Side chains at the interface of a minibinder and a nitrite reductase subunit

The target is the small subunit of nitrite reductase (NADH) from Gammaproteobacteria.

Target sequence: MAAKFQKICQLDDIIPGTGVCALVNGEQVAVFRPRENDEVFAISNRDPFANSNVLSRGLTGEHQGELWVASPLKKQHFNLVTGACMEDERFNVKTYKVRVANGHVEISA

Starting binder sequence: RRLFERIMREGESVEETSDRVWGRIDRAFKKLGIELKEYLLRPNPFVDKNDPLGQFMRGLYEEYR

This is the structural model for those sequences.
């Protein structure tokens, strides 16, 4: 399984504690930078409970070792590593491989 | 340190903290003449440094740094 990474933006385009939305191969991908370092996470931008592309606008946080984003519309929390809905394991969002290389955020879709 | 944990007050749940932060955002957006609910449903501009929510979150991050 060969990873093919695409440049999305510069790391500094993402304000620490926030996320941005990128279009990758026709898919809306939410990319989060939870703190002021090189850690980034990528999940689908679609909130399955609201049927709306809003997750990049959610608040991020950590609780008991789990890093999450909360939907701004429905408040469900999604694990940024696994994509699993923390309130209802039957729901999840797609996760994407993401990295920082030479100051740029890259996603493999 | 995670920004959200720095914002959280003694005795607040994650949900209560989130509600308080969104209340601040809503009030800030109203001062700009922007209805938050309508803004959240607009198509996302891809990677936009001038996005008002991003600018608000930058200020929040600096406040609780």
């Amino acid at each position: 399984m060969a990873a093919k990474f695409q440049k999305i933006c510069q790391l500094d385009d993402i304000i620490p504690g926030t996320g941005v939305c990128a279009l990758v191969n026709g898919e809306q991908v939410a990319v989060f930078r939870p703190r002021e370092n090189d850690e980034v996470f990528a999940i689908s931008n679609r909130d399955p409970f609201a049927n709306s592309n809003v997750l990049s606008r959610g608040l991020t946080g950590e609780h008991q070792g789990e890093l999450w984003v909360a939907s701004p519309l429905k408040k469900q929390h999604f694990n940024l590593v696994t994509g699993a809905c923390m309130e209802d394991e039957r729901f999840n969002v797609k996760t994407y491989k993401v990295r920082v290389a030479n100051g740029h955020v890259e996603i493999s879709a | 340190r995670r920004l959200f944990e720095r914002i959280m007050r003694e005795g607040e749940s994650v949900e209560e903290t989130s509600d308080r932060v969104w209340g601040r955002i809503d009030r800030a957006f109203k001062k700009l003449g922007i209805e938050l609910k309508e803004y959240l449903l607009r198509p996302n501009p891809f990677v936009d440094k001038n996005d008002p929510l991003g600018q608000f979150m930058r200020g929040l991050y600096e406040e609780y740094r």

All structures and binding outcomes here are computed predictions, with no affinity measurements behind them.

The first candidate, M57K, is predicted to be neutral against the starting design, which remains the reference, meaning the best design so far. In binder helix 4, methionine rests against target T18 and L59. Lysine keeps the T18 contact and trades L59 for hydrogen bonds to the backbone of target R57 and G58. The polar gain may roughly repay the lost packing.

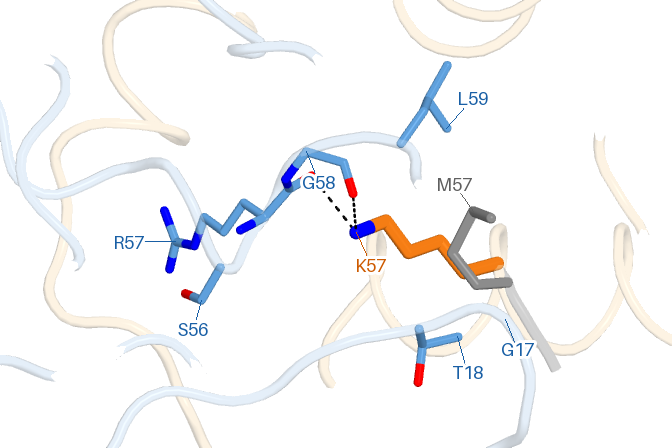
M57K near target T18, R57, G58 and L59, with the old side chain gray, the new one orange and target residues blue. Here and below, any dashes link polar atoms that lie close in one sampled model; the description keeps to bonds found in a majority of the models.

S18G/L41V is strongly disfavored by the calculation. Binder S18, in helix 2, only grazes target L59, while L41, in helix 3, brushes target S52, R57 and L73. The candidate cannot be placed reliably on the target. Glycine and valine both tend to destabilize helices, which might matter more than these faint contacts, but the blame cannot be assigned to either edit.

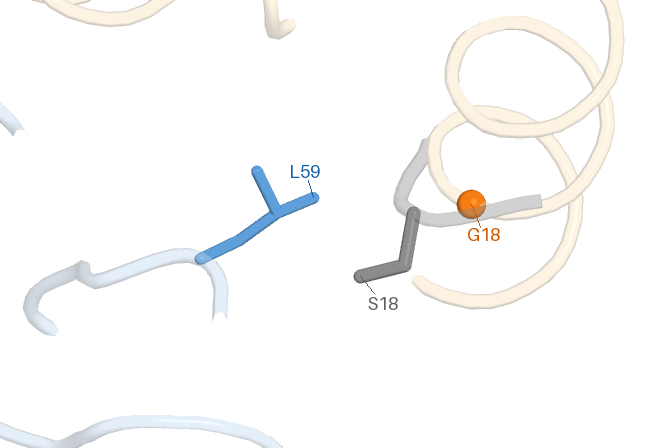
S18G overlaid on the reference pose, beside target L59.

With D19E/L40D, predicted binding is weaker. In the reference, D19 of helix 2 forms a salt bridge with target K75. Binder L40, in helix 3, nestles against target R57, P72 and L73 and hydrogen-bonds to R57 through its backbone. No dependable pose emerges for the candidate. A carboxylate in that largely nonpolar site is a plausible cause, though the two edits are not separated.

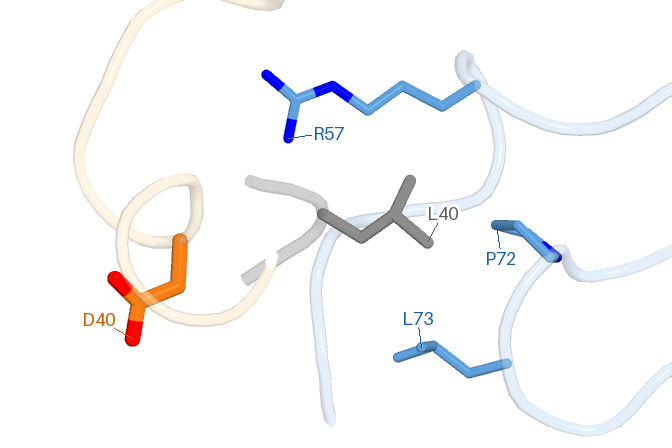
L40D overlaid on the reference pose, with target R57, P72 and L73.

Y61F is predicted to be deleterious. The tyrosine, in binder helix 4, lies against target P16 and hydrogen-bonds to target E36. Phenylalanine retains the ring but lacks the hydroxyl, which suggests that the hydrogen bond matters. The candidate's placement is too uncertain to show what the ring does alone.

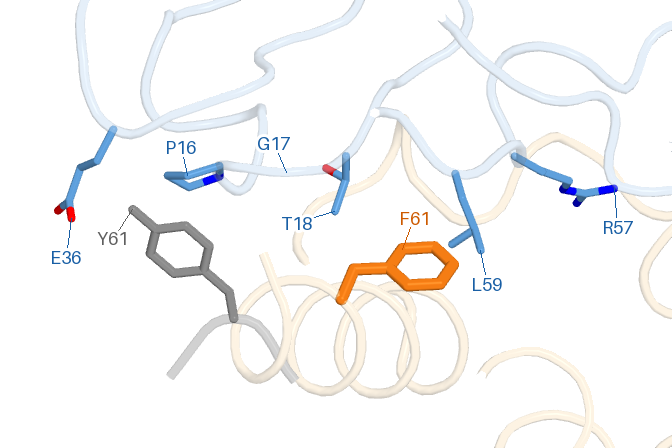
Y61F overlaid on the reference pose, near target P16, G17, T18 and E36.

R2N/F46P is predicted to bind far better and becomes the reference. Near the binder's N-terminus, R2 forms a salt bridge with target E62 but also presses against the like-charged target R35. Asparagine gives up both, only skimming target P34, G61 and E62. In the loop before helix 4, F46 lies on target C21, A22 and L23, whereas proline just reaches C21. Elsewhere, binder R6 gains a salt bridge with target E36, while V14 and M57 lose contact with target H77 and L59, respectively. Relief of charge repulsion and a stiffer loop are both possible explanations, and neither edit can take the credit alone.

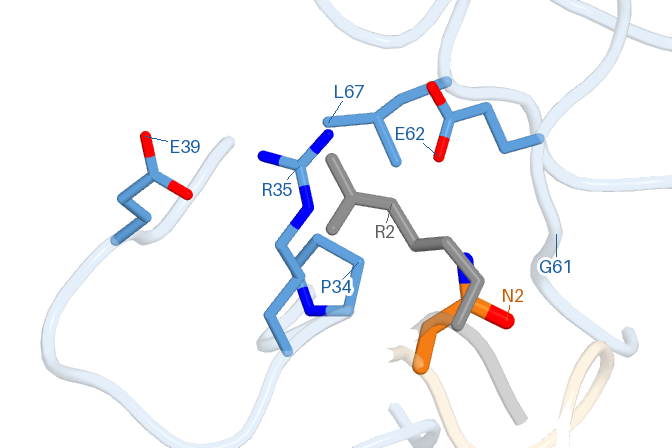
R2N among target P34, R35, G61 and E62.

R6K leaves predicted binding about the same, so arginine stays. Lysine at this helix 1 position loses the salt bridge to target E36 and finds no lasting contact in its place. That bridge therefore seems unlikely to account for the preceding gain.

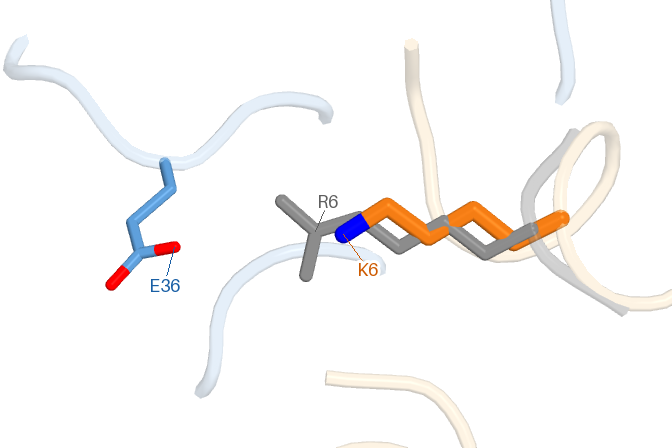
R6K beside target E36.

L40E/R58M is computed to be highly unfavorable. It replaces the binder leucine that fits against target R57, P72 and L73, along with a helix 4 arginine that leans on target I15. The resulting complex is too uncertain to supply new contacts. As with L40D, an acid at position 40 accompanies a loss, consistent with a need for a nonpolar side chain, but again a second edit clouds the inference.

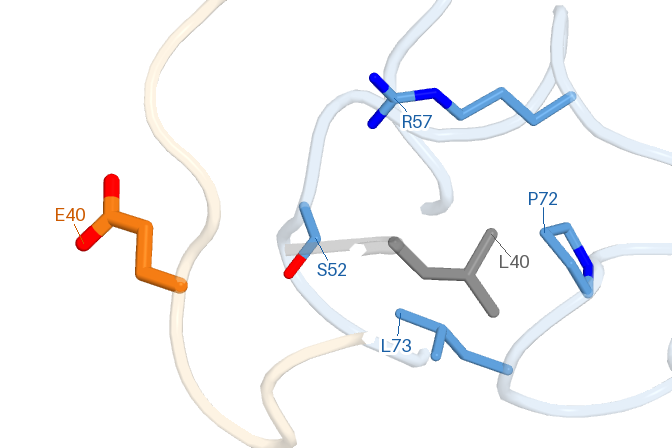
L40E overlaid on the reference pose, with target S52, R57, P72 and L73.

L40F, on its own, is predicted to bind worse. Phenylalanine still meets target R57, P72 and L73, but the backbone hydrogen bond from position 40 to R57 disappears. Binder P43 gains a backbone bond to that arginine, and N2 settles against target G61. The bulkier ring probably shifts the main chain, so hydrophobicity seems insufficient here without the right shape.

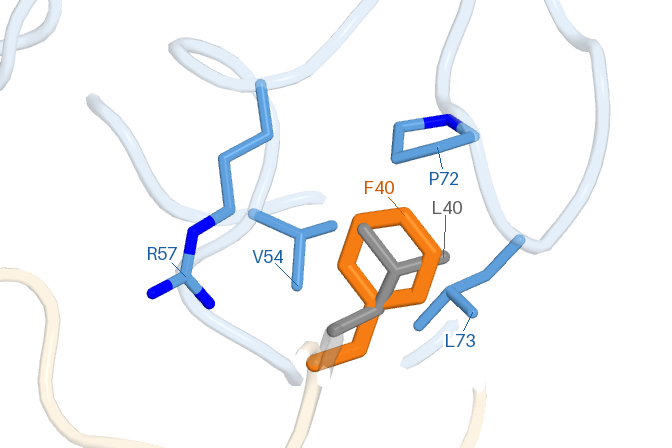
L40F among target V54, R57, P72 and L73.

The candidate R58K/R65K is predicted to be neutral and is not carried forward. Lysine at binder position 58 touches target I15 as arginine does, presumably through the hydrocarbon stem they share. At the binder's C-terminus, neither R65 nor K65 holds a steady contact with the target.

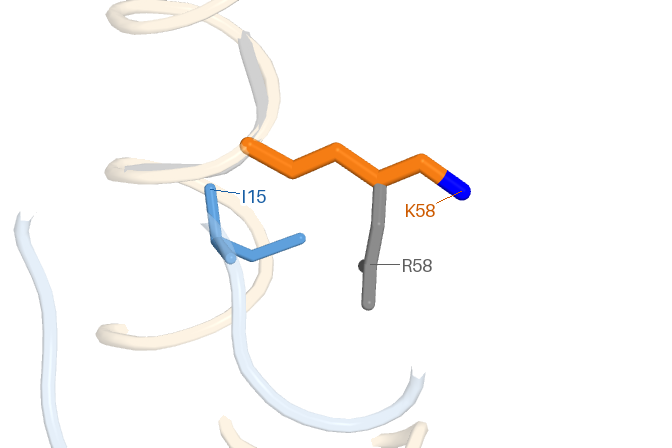
R58K beside target I15.

S18V is disfavored by the calculation. Serine in helix 2 lightly touches target L59, and valine makes only glancing contact with target L59 and W68. Binder V14 and M57 pick up contacts with target H63 and L59, so the contacts do not explain the loss. One possibility is that a short, branched, nonpolar side chain sits poorly at this point in the helix.

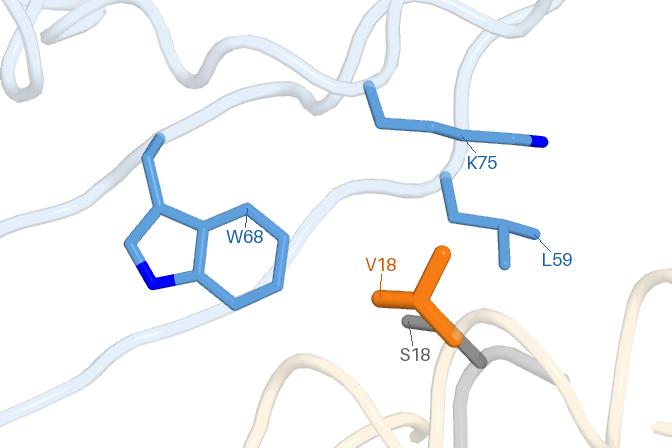
S18V near target L59, W68 and K75.

S18E is favored by the calculation and joins the reference. Glutamate lies properly against target L59 and hydrogen-bonds to target H77. Its methylene groups can cover a nonpolar surface while its carboxylate reaches a polar partner beyond. This combination may be what the other residues lack: serine is short, valine has no polar tip, and glycine has no side chain.

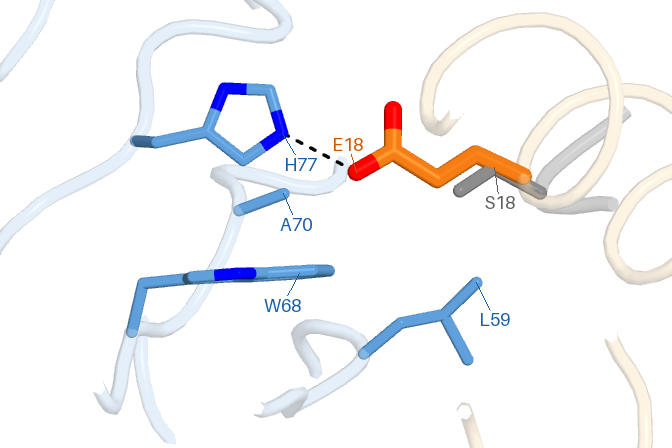
S18E near target L59, W68, A70 and H77.

For F4E, predicted binding is weaker. Phenylalanine in binder helix 1 rests on target G61 and W68, and glutamate keeps only the G61 contact. Glycine and tryptophan offer flat surfaces well suited to an aromatic ring, so losing the W68 contact, with no polar partner gained, is the likely cost.

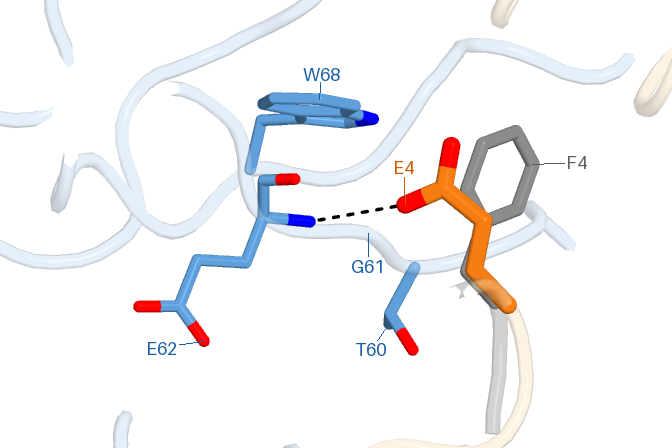
F4E near target T60, G61, E62 and W68.

R42V is computed to be unfavorable. In the loop after binder helix 3, both residues make a backbone hydrogen bond to target R57, so the contacts leave the result unexplained. Valine branches close to the main chain and might restrict the shapes this loop can adopt.

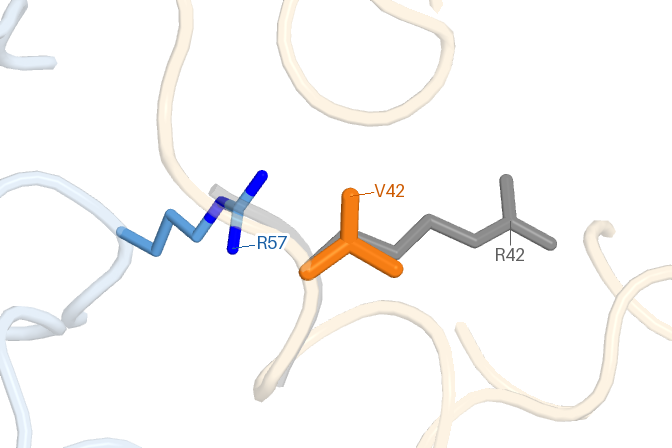
R42V beside target R57.

G54Y is predicted to be beneficial, and this candidate becomes the reference. Glycine in binder helix 4 scarcely reaches target I15. Tyrosine covers I15 and hydrogen-bonds to the backbone of target D13, while binder L3 and K49 gain packing against target G17 and D13, respectively. The ring appears to fill unused space over a hydrophobic residue, with the hydroxyl securing its far end.

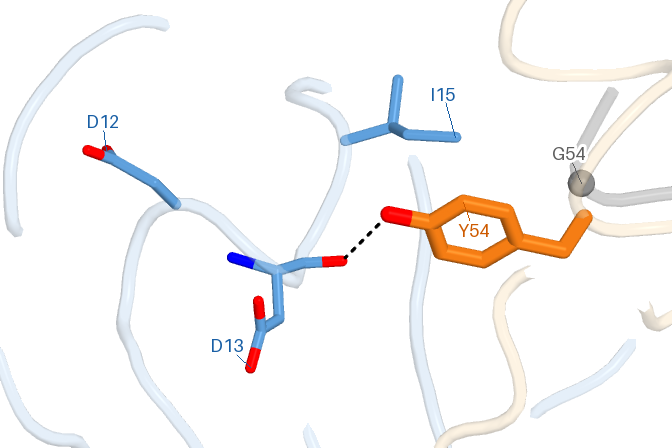
G54Y near target D12, D13 and I15.

N2D makes no appreciable difference to predicted binding, and asparagine is retained. Binder N2 only skirts target P34, G61 and E62. Aspartate puts a negative charge close to E62, but a similar pairing between binder E5 and E62 disappears, so one repulsion may simply replace another.

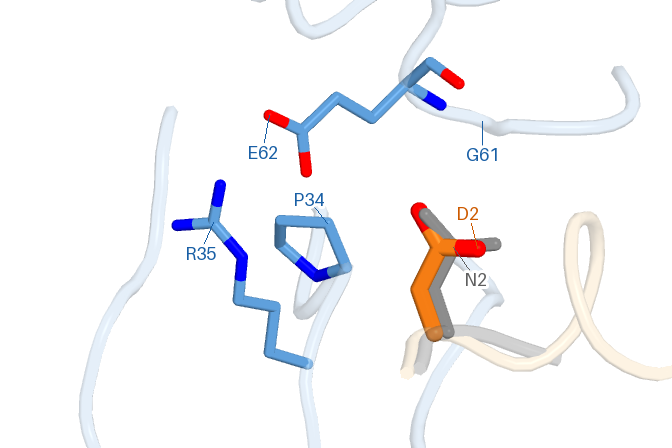
N2D among target P34, R35, G61 and E62.

R58Q is computed to be neutral, leaving the reference unchanged. Glutamine preserves this helix 4 contact with target I15, just as lysine does. The position appears to need no positive charge, which makes sense opposite an isoleucine.

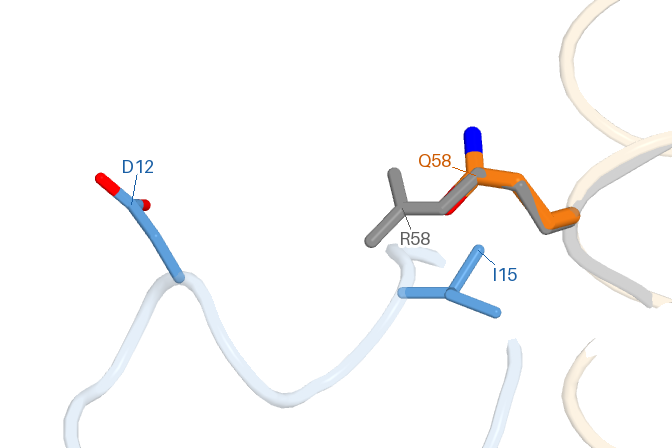
R58Q near target D12 and I15.

L3N is neither favored nor disfavored by the calculation and is not kept. Leucine in helix 1 touches target G17, whereas asparagine has no persistent partner. Neighboring binder N2 gains hydrogen bonds to target T60 and the P34 backbone, plus contact with target G61, and binder E5 no longer sits close to target E62. Against this, binder R6 loses its salt bridge to target E36, and P43 its backbone bond to target R57. The changes may roughly cancel.

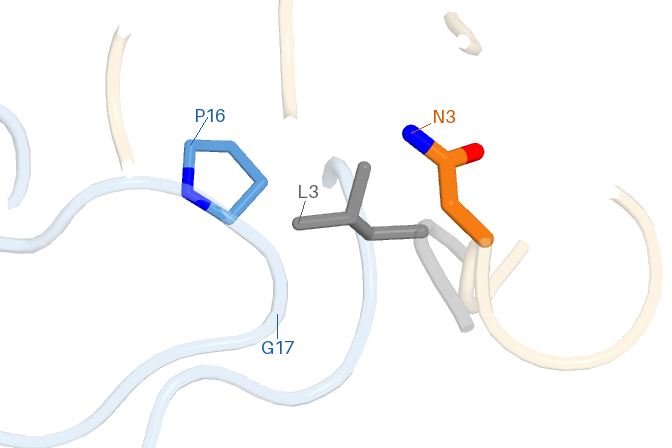
L3N near target P16 and G17.

L53G is predicted to bind about as well as the reference, which stands. Removing this helix 4 side chain ends its contact with target R57, and the backbone bond from binder P43 to R57 goes too. These particular contacts seem dispensable, a reminder that touching the target need not mean contributing much.

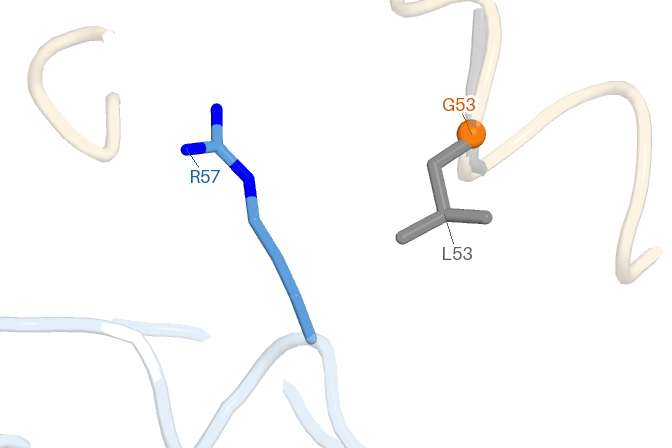
L53G beside target R57.

The best design overall carries R2N/S18E/F46P/G54Y. It is predicted to bind far better than the start, with a confidently modelled interface.

Final binder sequence: RNLFERIMREGESVEETEDRVWGRIDRAFKKLGIELKEYLLRPNPPVDKNDPLYQFMRGLYEEYR

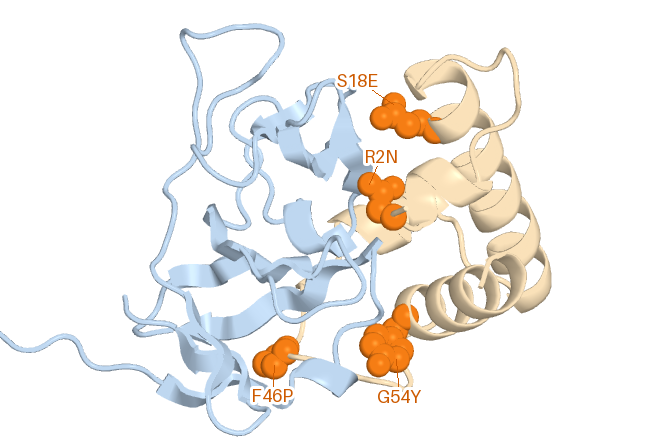
The whole final complex, with the target pale blue, the binder pale orange and the side chains that differ from the start as orange spheres.

Against this target, the predictions favor a binder whose helix 3 and following loop engage target R57 through backbone hydrogen bonds, with leucine at binder position 40 fitted against target R57, P72 and L73. They favor an aromatic ring at position 4 against target G61 and W68. Binder V21 and W22 also cover target L59, although neither is varied here. A recurring preference is for side chains that combine packing with a hydrogen bond: binder E18 on target L59 and H77, Y54 on target I15 and the D13 backbone, and Y61 on target P16 and E36. Asparagine at binder position 2 and proline at 46 are strongly favored as a pair, with their separate contributions unknown.

Binder positions 3, 6, 53, 57 and 65 tolerate the replacements tried, and position 58 accepts lysine or glutamine. The predictions argue against phenylalanine at 40 or 61, glutamate at 4, and valine at 18 or 42. Acids at 40 and glycine at 18 are also best avoided, though that evidence comes only from paired edits.